# Designing a minibinder against a Williamsoniiplasma nitroreductase domain

The target is a nitroreductase domain-containing protein from Williamsoniiplasma.

Target sequence: MFNKTYVLDLIKNRRATKRMLPNYTISDEDLRVITESMRWTSMSYGVWSYRILVVPKGELRDALTPAFMHQPSFINSSHVILLISSKEEFIRNQQMAYSFDHAIPEHAASVRQDRFKAVFNNWEMNQVVPEEWSSKQTYIALGSAMITAAHLGIDSAPYEGFNRFEIDQILEEYHLIDQKNERLSVAIGFGKADLNDKMVHFFDKTRMDEDKFTIFVQGNDTINSRIKK

Starting binder sequence: HKYLKILEELDKLVKQVYDLLDDKYERQQIKALIKEVEAAIENIDNITHLQIQILRQKALFILGEAAIYYYDDPEVQAKVKEAQEVAEKLN

Modelled complex:
Amino acid sequence: MFNKTYVLDLIKNRRATKRMLPNYTISDEDLRVITESMRWTSMSYGVWSYRILVVPKGELRDALTPAFMHQPSFINSSHVILLISSKEEFIRNQQMAYSFDHAIPEHAASVRQDRFKAVFNNWEMNQVVPEEWSSKQTYIALGSAMITAAHLGIDSAPYEGFNRFEIDQILEEYHLIDQKNERLSVAIGFGKADLNDKMVHFFDKTRMDEDKFTIFVQGNDTINSRIKK
Amino acid sequence: HKYLKILEELDKLVKQVYDLLDDKYERQQIKALIKEVEAAIENIDNITHLQIQILRQKALFILGEAAIYYYDDPEVQAKVKEAQEVAEKLN
């Protein structure tokens, strides 16, 4: 029997985790499932404009901790994934060519120039900031990772509470990024929630009222998407 | 030095916050902030404006987490607010 609410229930029941167990380690198999769910996510115009760094506990994690505000969930996460977005010149001059050369078969090479034009026309027409466009893609992968982790029984905590300047400098010192081309977009820690800690999930999970959030456009009246029990 | 007196006052206040907290992880986070403030004091002659701004942001973030965690504790709330006001002078 198909369970049409299975994924919805995963999304509704997961919480950003403020407290993680310090000794939990994600299996290599489960970690790969999470990272593959990110790699296979949808990408705007088929341009491969970001990548991820998987950071276990260790020297690099310790070096990054002050830039992540010494957050307990960051320190205790089994793994942290850093989503690395791209700057305009890198997208424009390298990544688009790489992406289209690998995705467009040789017998369809005539459409390659049309793909470049489509991206550039979109950037101009909609006043797209390419660096933010790349960062937006990382937030699709972030969503996929959170849902995939929830399916595996793995808890997660996304991070924007960091100092990007410090992190980009540290990552470059470790030869993991080139700041000319790349920057940290967003991060996420994975582990197991400490459900005995009162701060693991601070307040009840809440969302905007469904009828304020979801508007079905029909005629003159707004139709609510209220769930009937 | 412009920032030295502010940093010394912040160090005093953050230590007072630390003494009020009972949660292991909130104490750990505040203790880490104390160490960074003290390192800035020790390096006062070489500290840059950017480093001061980074420390300001860290102090406000970490103190804010303590305020959220202890939302129902008036003594912690008062001391955190006092420390935040001093941290805001690091501009």
């Amino acid at each position: 029997m198909f369970n049409k609410t299975y994924v919805l229930d995963l999304i509704k029941n997961r919480r950003a985790t403020k407290r993680m167990l310090p000794n939990y380690t994600i299996s290599d198999e489960d970690l790969r499932v999470i990272t593959e769910s990110m790699r296979w996510t949808s990408m705007s115009y088929g341009v491969w404009s970001y990548r991820i760094l998987v950071v276990p506990k260790g020297e690099l994690r310790d070096a990054l901790t002050p830039a992540f505000m010494h957050q307990p969930s960051f320190i205790n996460s089994s793994h942290v994934i850093l989503l690395i977005s791209s700057k305009e010149e890198f997208i424009r001059n390298q990544q688009m060519a790489y992406s289209f050369d690998h995705a467009i078969p040789e017998h369809a090479a005539s459409v390659r120039q049309d793909r470049f034009k489509a991206v550039f026309n979109n950037w101009e027409m909609n006043q797209v900031v390419p660096e933010e466009w790349s960062s937006k893609q990382t937030y699709i992968a972030l969503g996929s990772a959170m849902i995939t982790a929830a399916h595996l029984g793995i808890d997660s905590a996304p991070y924007e509470g960091f100092n990007r300047f410090e992190i980009d400098q540290i990552l470059e010192e470790y030869h993991l990024i080139d700041q000319k081309n790349e920057r940290l977009s967003v991060a996420i820690g994975f582990g197991k929630a400490d459900l005995n800690d009162k701060m693991v999930h601070f307040f009840d999970k809440t969302r905007m009222d469904e009828d304020k959030f979801t508007i079905f456009v029909q005629g003159n009246d707004t139709i609510n998407s209220r769930i009937k029990k | 030095h412009k920032y030295l007196k502010i940093l010394e006052e912040l160090d005093k206040l953050v230590k007072q916050v630390y003494d009020l907290l009972d949660d292991k992880y909130e104490r750990q986070q505040i203790k880490a902030l104390i160490k960074e403030v003290e390192a800035a004091i020790e390096n006062i002659d070489n500290i840059t404006h950017l480093q001061i701004q980074i420390l300001r942001q860290k102090a406000l973030f970490i103190l804010g987490e303590a305020a959220i965690y202890y939302y129902d504790d008036p003594e912690v709330q008062a001391k955190v607010k006092e420390a935040q006001e001093v941290a805001e002078k690091l501009n």

Every structure and outcome described here is a computed prediction, and none has been tested by experiment.

## 1. Q to A at position 29

Q29, in the binder's second helix, hydrogen-bonds to the backbone of target M69 and rests against target H70. With alanine there, the modelled interface improves, and the variant becomes the parent sequence.

A29 only grazes H70, but the binder's I68 gains contact with target F203 and its Y69 hydrogen-bonds to target D197. Binder Y71 trades target F202 for M199. A small side chain may let the binder settle more favorably, outweighing the lost hydrogen bond.

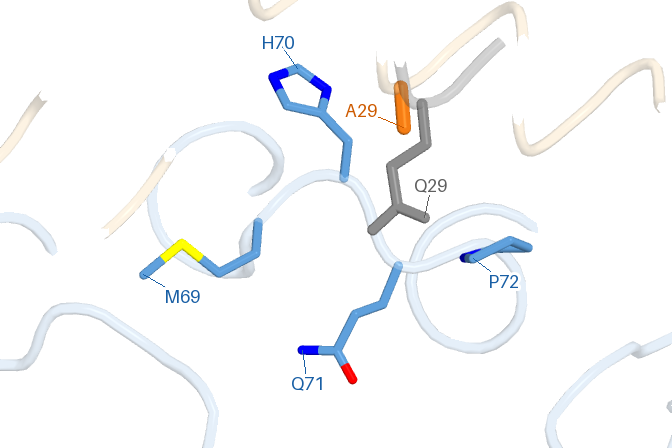
Q to A at position 29 beside target M69, H70, Q71 and P72, with the old side chain gray, the new one orange and target residues blue. In every panel, a dashed line is a polar contact in that particular model; the text follows the consensus of the predictions, so the two can differ.

## 2. K to F at position 31 and E to M at position 65

Binder K31, in the second helix, has no lasting target contact, while E65, in the third, just brushes target F202. The pair is predicted to strengthen binding, and both mutations are carried forward.

F31 stays off the target, whereas M65 lies against F202. A flexible nonpolar chain plausibly suits an aromatic ring better than a carboxylate does, although neither mutation is tested alone.

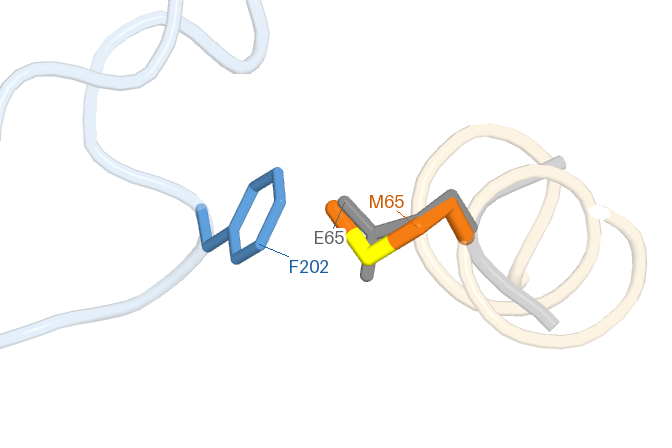
E to M at position 65, next to target F202.

## 3. K to R at position 58

K58, in the binder's third helix, lies along target M69 and forms a salt bridge with target E166. Arginine is predicted to be harmful, so the parent sequence stays.

R58 preserves those interactions and adds packing and a backbone hydrogen bond with target P66. However, binder I54, F61 and Y69 lose their respective contacts with target N163, G161 and D197. The bulkier guanidinium group may be accommodated at the expense of the surrounding fit.

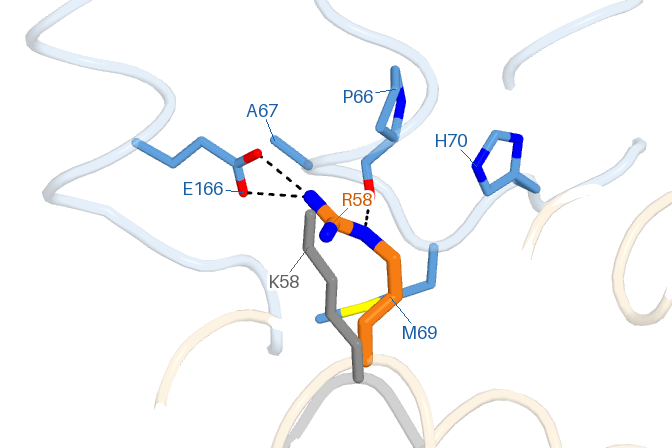
K to R at position 58, among target P66, A67, M69, H70 and E166.

## 4. K to R at position 58 and P to E at position 74

The mutation of K58, the partner of target M69 and E166, now comes with one at P74, which sits in the binder's fourth helix without steady target contact. The modelled interface deteriorates, and neither is kept.

R58 again reaches target P66, and E74 finds no partner. The binder shifts, with I54 and F61 losing the same contacts as before and M65 leaving target F202. Glutamate at 74 does not appear to offset the arginine.

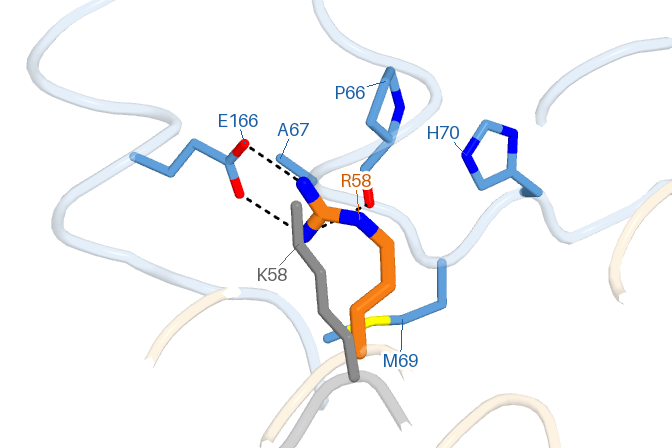
K to R at position 58 in this variant, with target P66, A67, M69, H70 and E166.

## 5. Q to M at position 53 and I to E at position 68

Both residues belong to the binder's third helix, where Q53 holds no target contact and I68 nestles against target F202 and F203. Together the mutations are predicted to be harmless but no more, and the parent sequence stands.

E68 exchanges the aromatic rings for a salt bridge with target K18 and contact with M199, while binder M65 loses F202. M53 has no partner, but nearby Q57 engages target M69, F162 and N163 more fully. Gains and losses seem to cancel.

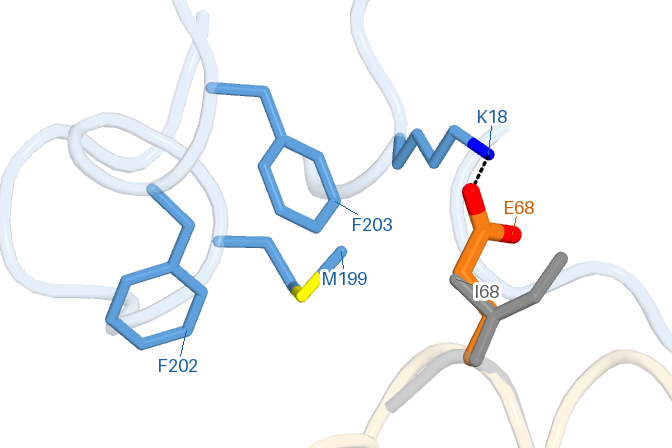
I to E at position 68, with target K18, M199, F202 and F203.

## 6. D to Y at position 23

D23, in a binder loop, forms a salt bridge with target R19 while lying near the like charge of target D197. Tyrosine is predicted to weaken binding greatly and is discarded.

Y23 packs against and hydrogen-bonds to both residues, but cannot supply a charge pair. Binder M65, Y69 and Y71 also lose contacts with target F202, D197 and M199. The salt bridge probably matters more than the nearby repulsion, and the ring may crowd the site.

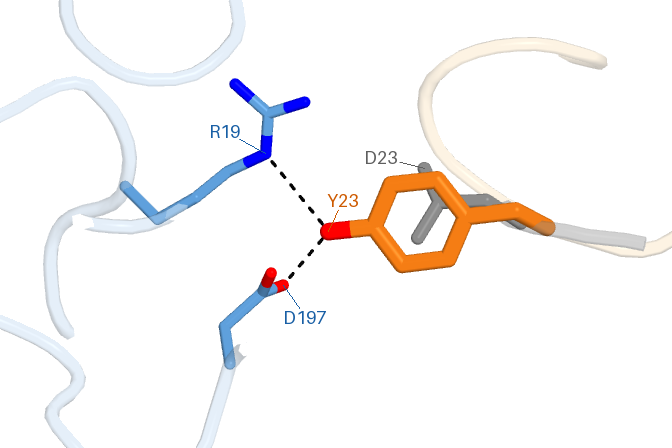
D to Y at position 23, beside target R19 and D197.

## 7. I to E at position 68

Here the binder's I68, which touches target F202 and F203, is mutated alone. The modelled interface is about as good as before, and isoleucine is retained.

E68 again pairs with target K18 and touches M199, while binder M65 moves from target F202 to Q71. Position 68 apparently borders both nonpolar and charged surface, so a salt bridge can substitute for hydrophobic packing.

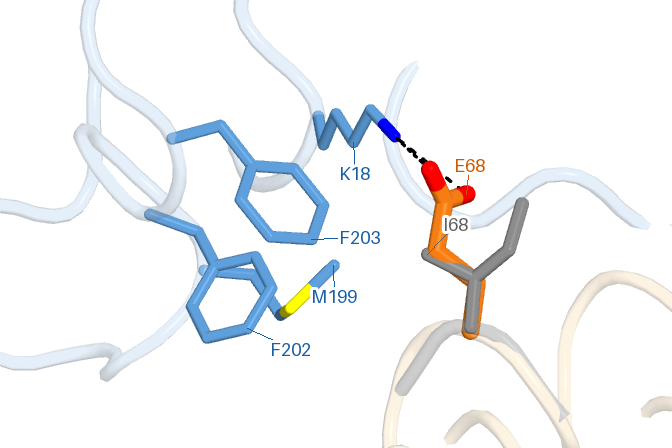
The lone mutation of I to E at position 68, near target K18, M199, F202 and F203.

## 8. V to A at position 14 and Q to M at position 53

Neither V14, in the binder's first helix, nor Q53, in its third, has a steady hold on the target. The combination is predicted to be helpful and becomes the parent sequence.

The new residues make no steady contact either, yet binder Q57 now packs against target M69 and N163 and hydrogen-bonds to the F162 backbone. The same rearrangement appears in variant 5 but not variant 7, suggesting that M53 helps position Q57. The improvement itself cannot be assigned to either mutation.

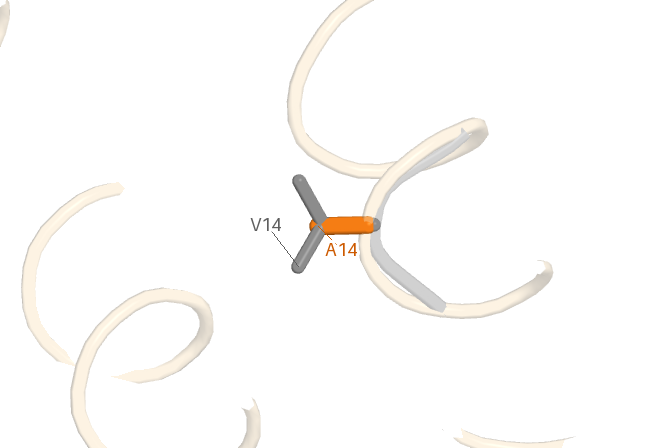
V to A at position 14, with no target residue near enough to be drawn.

## 9. D to T at position 23 and A to L at position 32

Binder D23 pairs with target R19, and A32, in the second helix, sits against target H70. The modelled interface deteriorates sharply, leaving the parent sequence in place.

The binder can no longer be placed with confidence, so new contacts cannot be read. Loss of the charge pair, crowding of H70 by leucine, or both could be responsible.

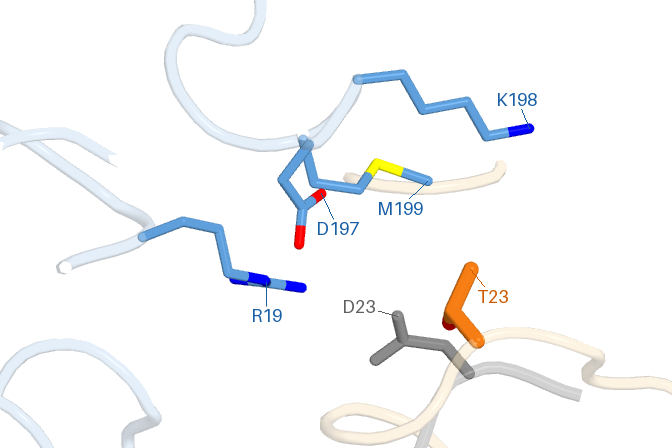
D to T at position 23, with target R19, D197, K198 and M199.

## 10. I to S at position 54 and K to L at position 58

On the binder's third helix, I54 rests on target N163 and E166, while K58 touches M69 and pairs with E166. This variant is predicted to weaken binding severely and is dropped.

S54 hydrogen-bonds to N163 and L58 still touches M69, but neither engages E166. Stripping that target glutamate of both its countercharge and its packing partner is a likely cause, though the two effects are not separated.

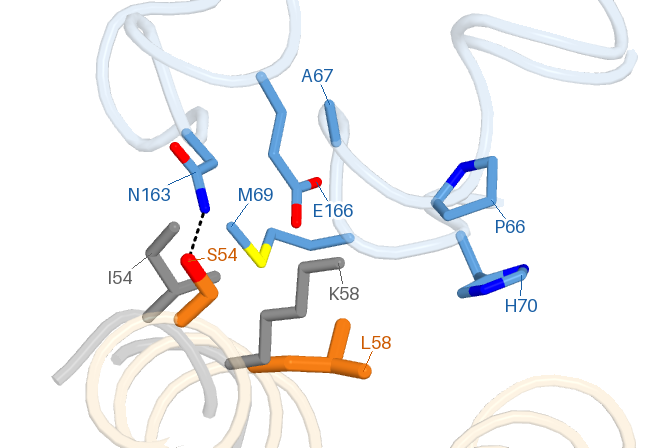
K to L at position 58 and I to S at position 54, with target P66, A67, M69, H70, N163 and E166.

## 11. D to P at position 23 and A to P at position 29

Binder D23 makes the salt bridge to target R19, and A29 lightly touches target M69 and H70. The prolines are predicted to be very harmful and are not adopted.

P23 has no steady partner, while P29 meets target P72. Binder Y25 leaves target R19, P72 and N76 for K198 and M199. Besides the lost salt bridge, proline at 29 removes a backbone hydrogen-bond donor and may distort the second helix.

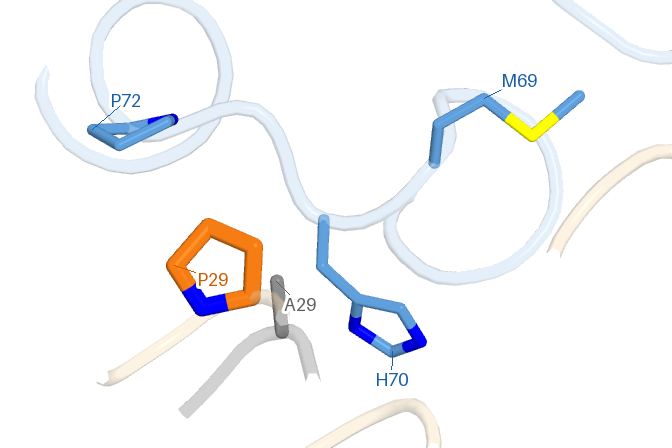
A to P at position 29, near target M69, H70 and P72.

## 12. Q to Y at position 57 and Y to M at position 71

Binder Q57 hydrogen-bonds to target N163 and the F162 backbone and packs on M69 and N163. Y71, in the loop after the binder's third helix, lies against target M199 and F203. The modelled interface deteriorates markedly, and the parent sequence is unchanged.

Y57 retains only M69, whereas M71 keeps both partners. Binder I54 and F61 lose touch with target E166 and G161. Tyrosine probably cannot reproduce the hydrogen bonds of glutamine's amide, and methionine may replace a flat ring imperfectly.

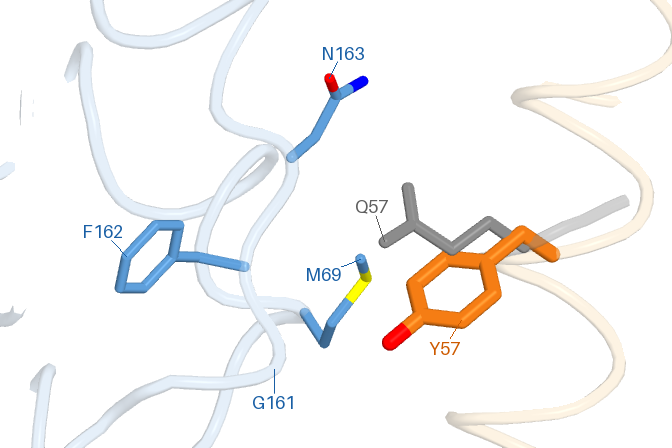
Q to Y at position 57, with target M69, G161, F162 and N163.

## 13. Y to D at position 71

This mutation affects only the binder's Y71, the neighbor of target M199 and F203. Aspartate is predicted to weaken binding substantially, so tyrosine stays.

D71 holds no contact, and binder Q57 stops packing against target N163. A short, charged side chain seems ill suited to this hydrophobic patch, which it neither covers nor complements.

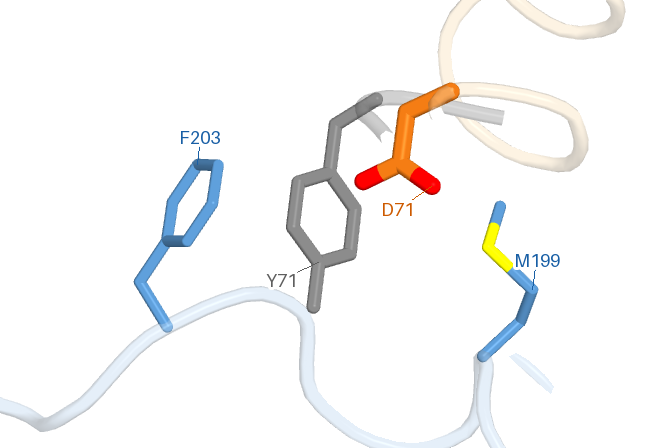
Y to D at position 71, beside target M199 and F203.

## 14. E to K at position 36 and F to V at position 61

E36, in the binder's second helix, lies near the like charge of target E166. F61, in the third, spans target M69, Q71 and G161. Mutating both is predicted to be highly harmful, and the variant is set aside.

K36 removes the repulsion but forms no salt bridge, and V61 reaches only M69. Binder M65 and I68 lose target F202 and F203, respectively. The space left by the ring is a plausible cause, although a contribution from lysine cannot be excluded.

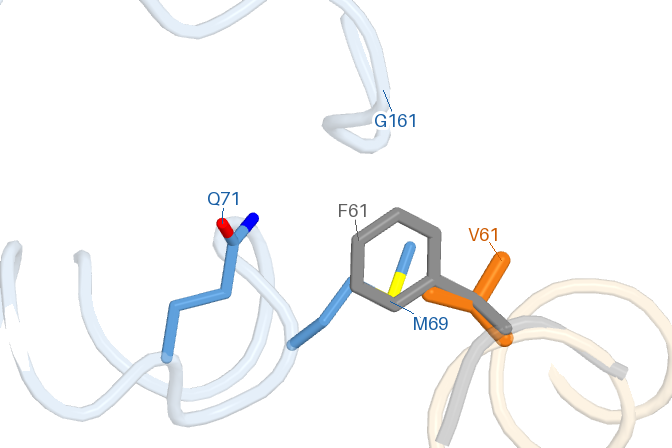
F to V at position 61, with target M69, Q71 and G161.

## 15. I to V at position 62 and I to A at position 68

In the binder's third helix, I62 touches target M69 and I68 touches target F202 and F203. With both shortened, the modelled interface deteriorates, and the isoleucines remain.

V62 still meets M69, but A68 keeps only F202, which binder M65 no longer touches. Reduced nonpolar coverage may explain the result: unlike glutamate at 68, alanine offers no salt bridge in return. The share due to valine is unknown.

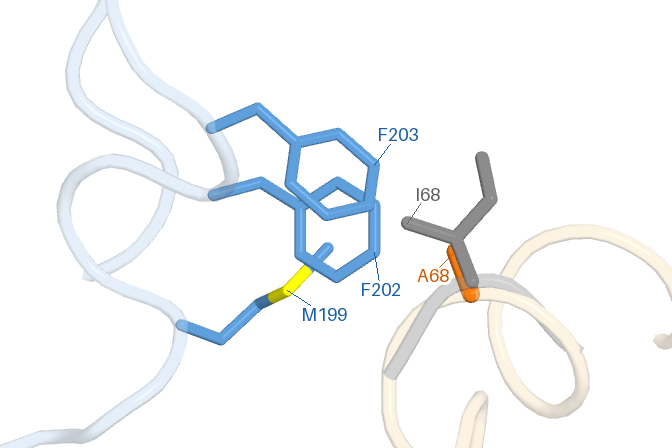
I to A at position 68, near target M199, F202 and F203.

## 16. Q to Y at position 57

The binder's Q57, which engages target M69, F162 and N163, is now mutated alone. Tyrosine is predicted to weaken binding and is not carried forward.

Y57 makes no steady contact, and binder I54 loses target E166, supporting a need for glutamine's hydrogen bonds. The decline is milder than in variant 12, which suggests that methionine at 71 adds a cost there.

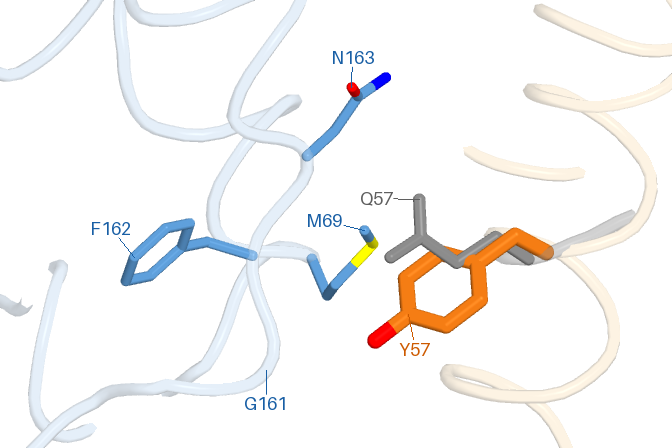
The lone mutation of Q to Y at position 57, with target M69, G161, F162 and N163.

## 17. I to Y at position 68 and Y to H at position 69

Binder I68 lies against target F202 and F203. Its neighbor Y69 packs on target R19, K198 and M199 and hydrogen-bonds to D197. The modelled interface deteriorates greatly, so neither mutation is retained.

Y68 keeps both phenylalanines, but H69 touches only M199 and F202, and binder M65 loses F202. Histidine may be too short to reach D197, or the larger residue at 68 may displace its neighbors.

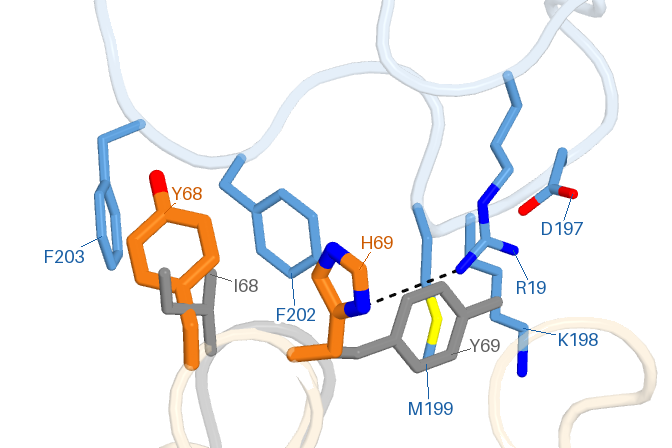
Y to H at position 69 and I to Y at position 68, among target R19, D197, K198, M199, F202 and F203.

## 18. Y to F at position 71

The binder's Y71 covers target M199 and F203. Removing its hydroxyl is predicted to be harmless, with no clear gain, and the parent sequence is kept.

F71 preserves both contacts, although binder Y25 no longer packs on target N76. Considered alongside aspartate and methionine at this position, the result suggests that the aromatic ring matters and the hydroxyl is dispensable.

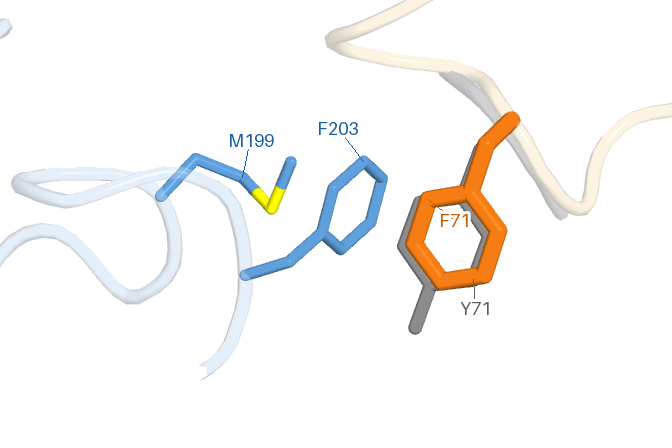
Y to F at position 71, against target M199 and F203.

## What this target asks of a binder

The best design is variant 8, which carries V to A at position 14, Q to A at 29, K to F at 31, Q to M at 53 and E to M at 65. Its interface is modelled with confidence and is predicted to be far better than the starting one.

Final binder sequence: HKYLKILEELDKLAKQVYDLLDDKYERQAIFALIKEVEAAIENIDNITHLQIMILRQKALFILGMAAIYYYDDPEVQAKVKEAQEVAEKLN

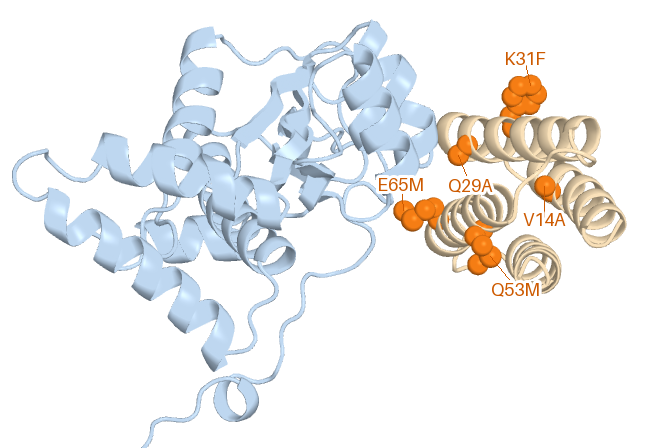
The final complex, with the target pale blue, the binder pale orange and side chains that differ from the start as orange spheres.

The predictions favor nonpolar coverage of target M199, F202 and F203, with an aromatic ring at binder position 71 and, less certainly, methionine at 65. Position 68 accepts either isoleucine or a glutamate that reaches target K18. Around target M69, the favored binder has F61 and I62 for packing and a small alanine at 29.

Among polar interactions, the predictions favor aspartate at binder position 23 for target R19, glutamine at 57 for target F162 and N163, and lysine at 58, flanked by I54, for target E166. Binder Y69 reaches target D197, while Y25 and E26, never mutated here, also engage R19. The evidence for positions 54, 61, 62 and 69 comes only from paired mutations.

The predictions argue against tyrosine at 23 or 57, arginine at 58 and aspartate at 71. Variants that shrink the third helix's packing residues or put prolines at 23 and 29 also fare poorly. Extra contacts at one position are best avoided when they cost the neighboring residues their fit.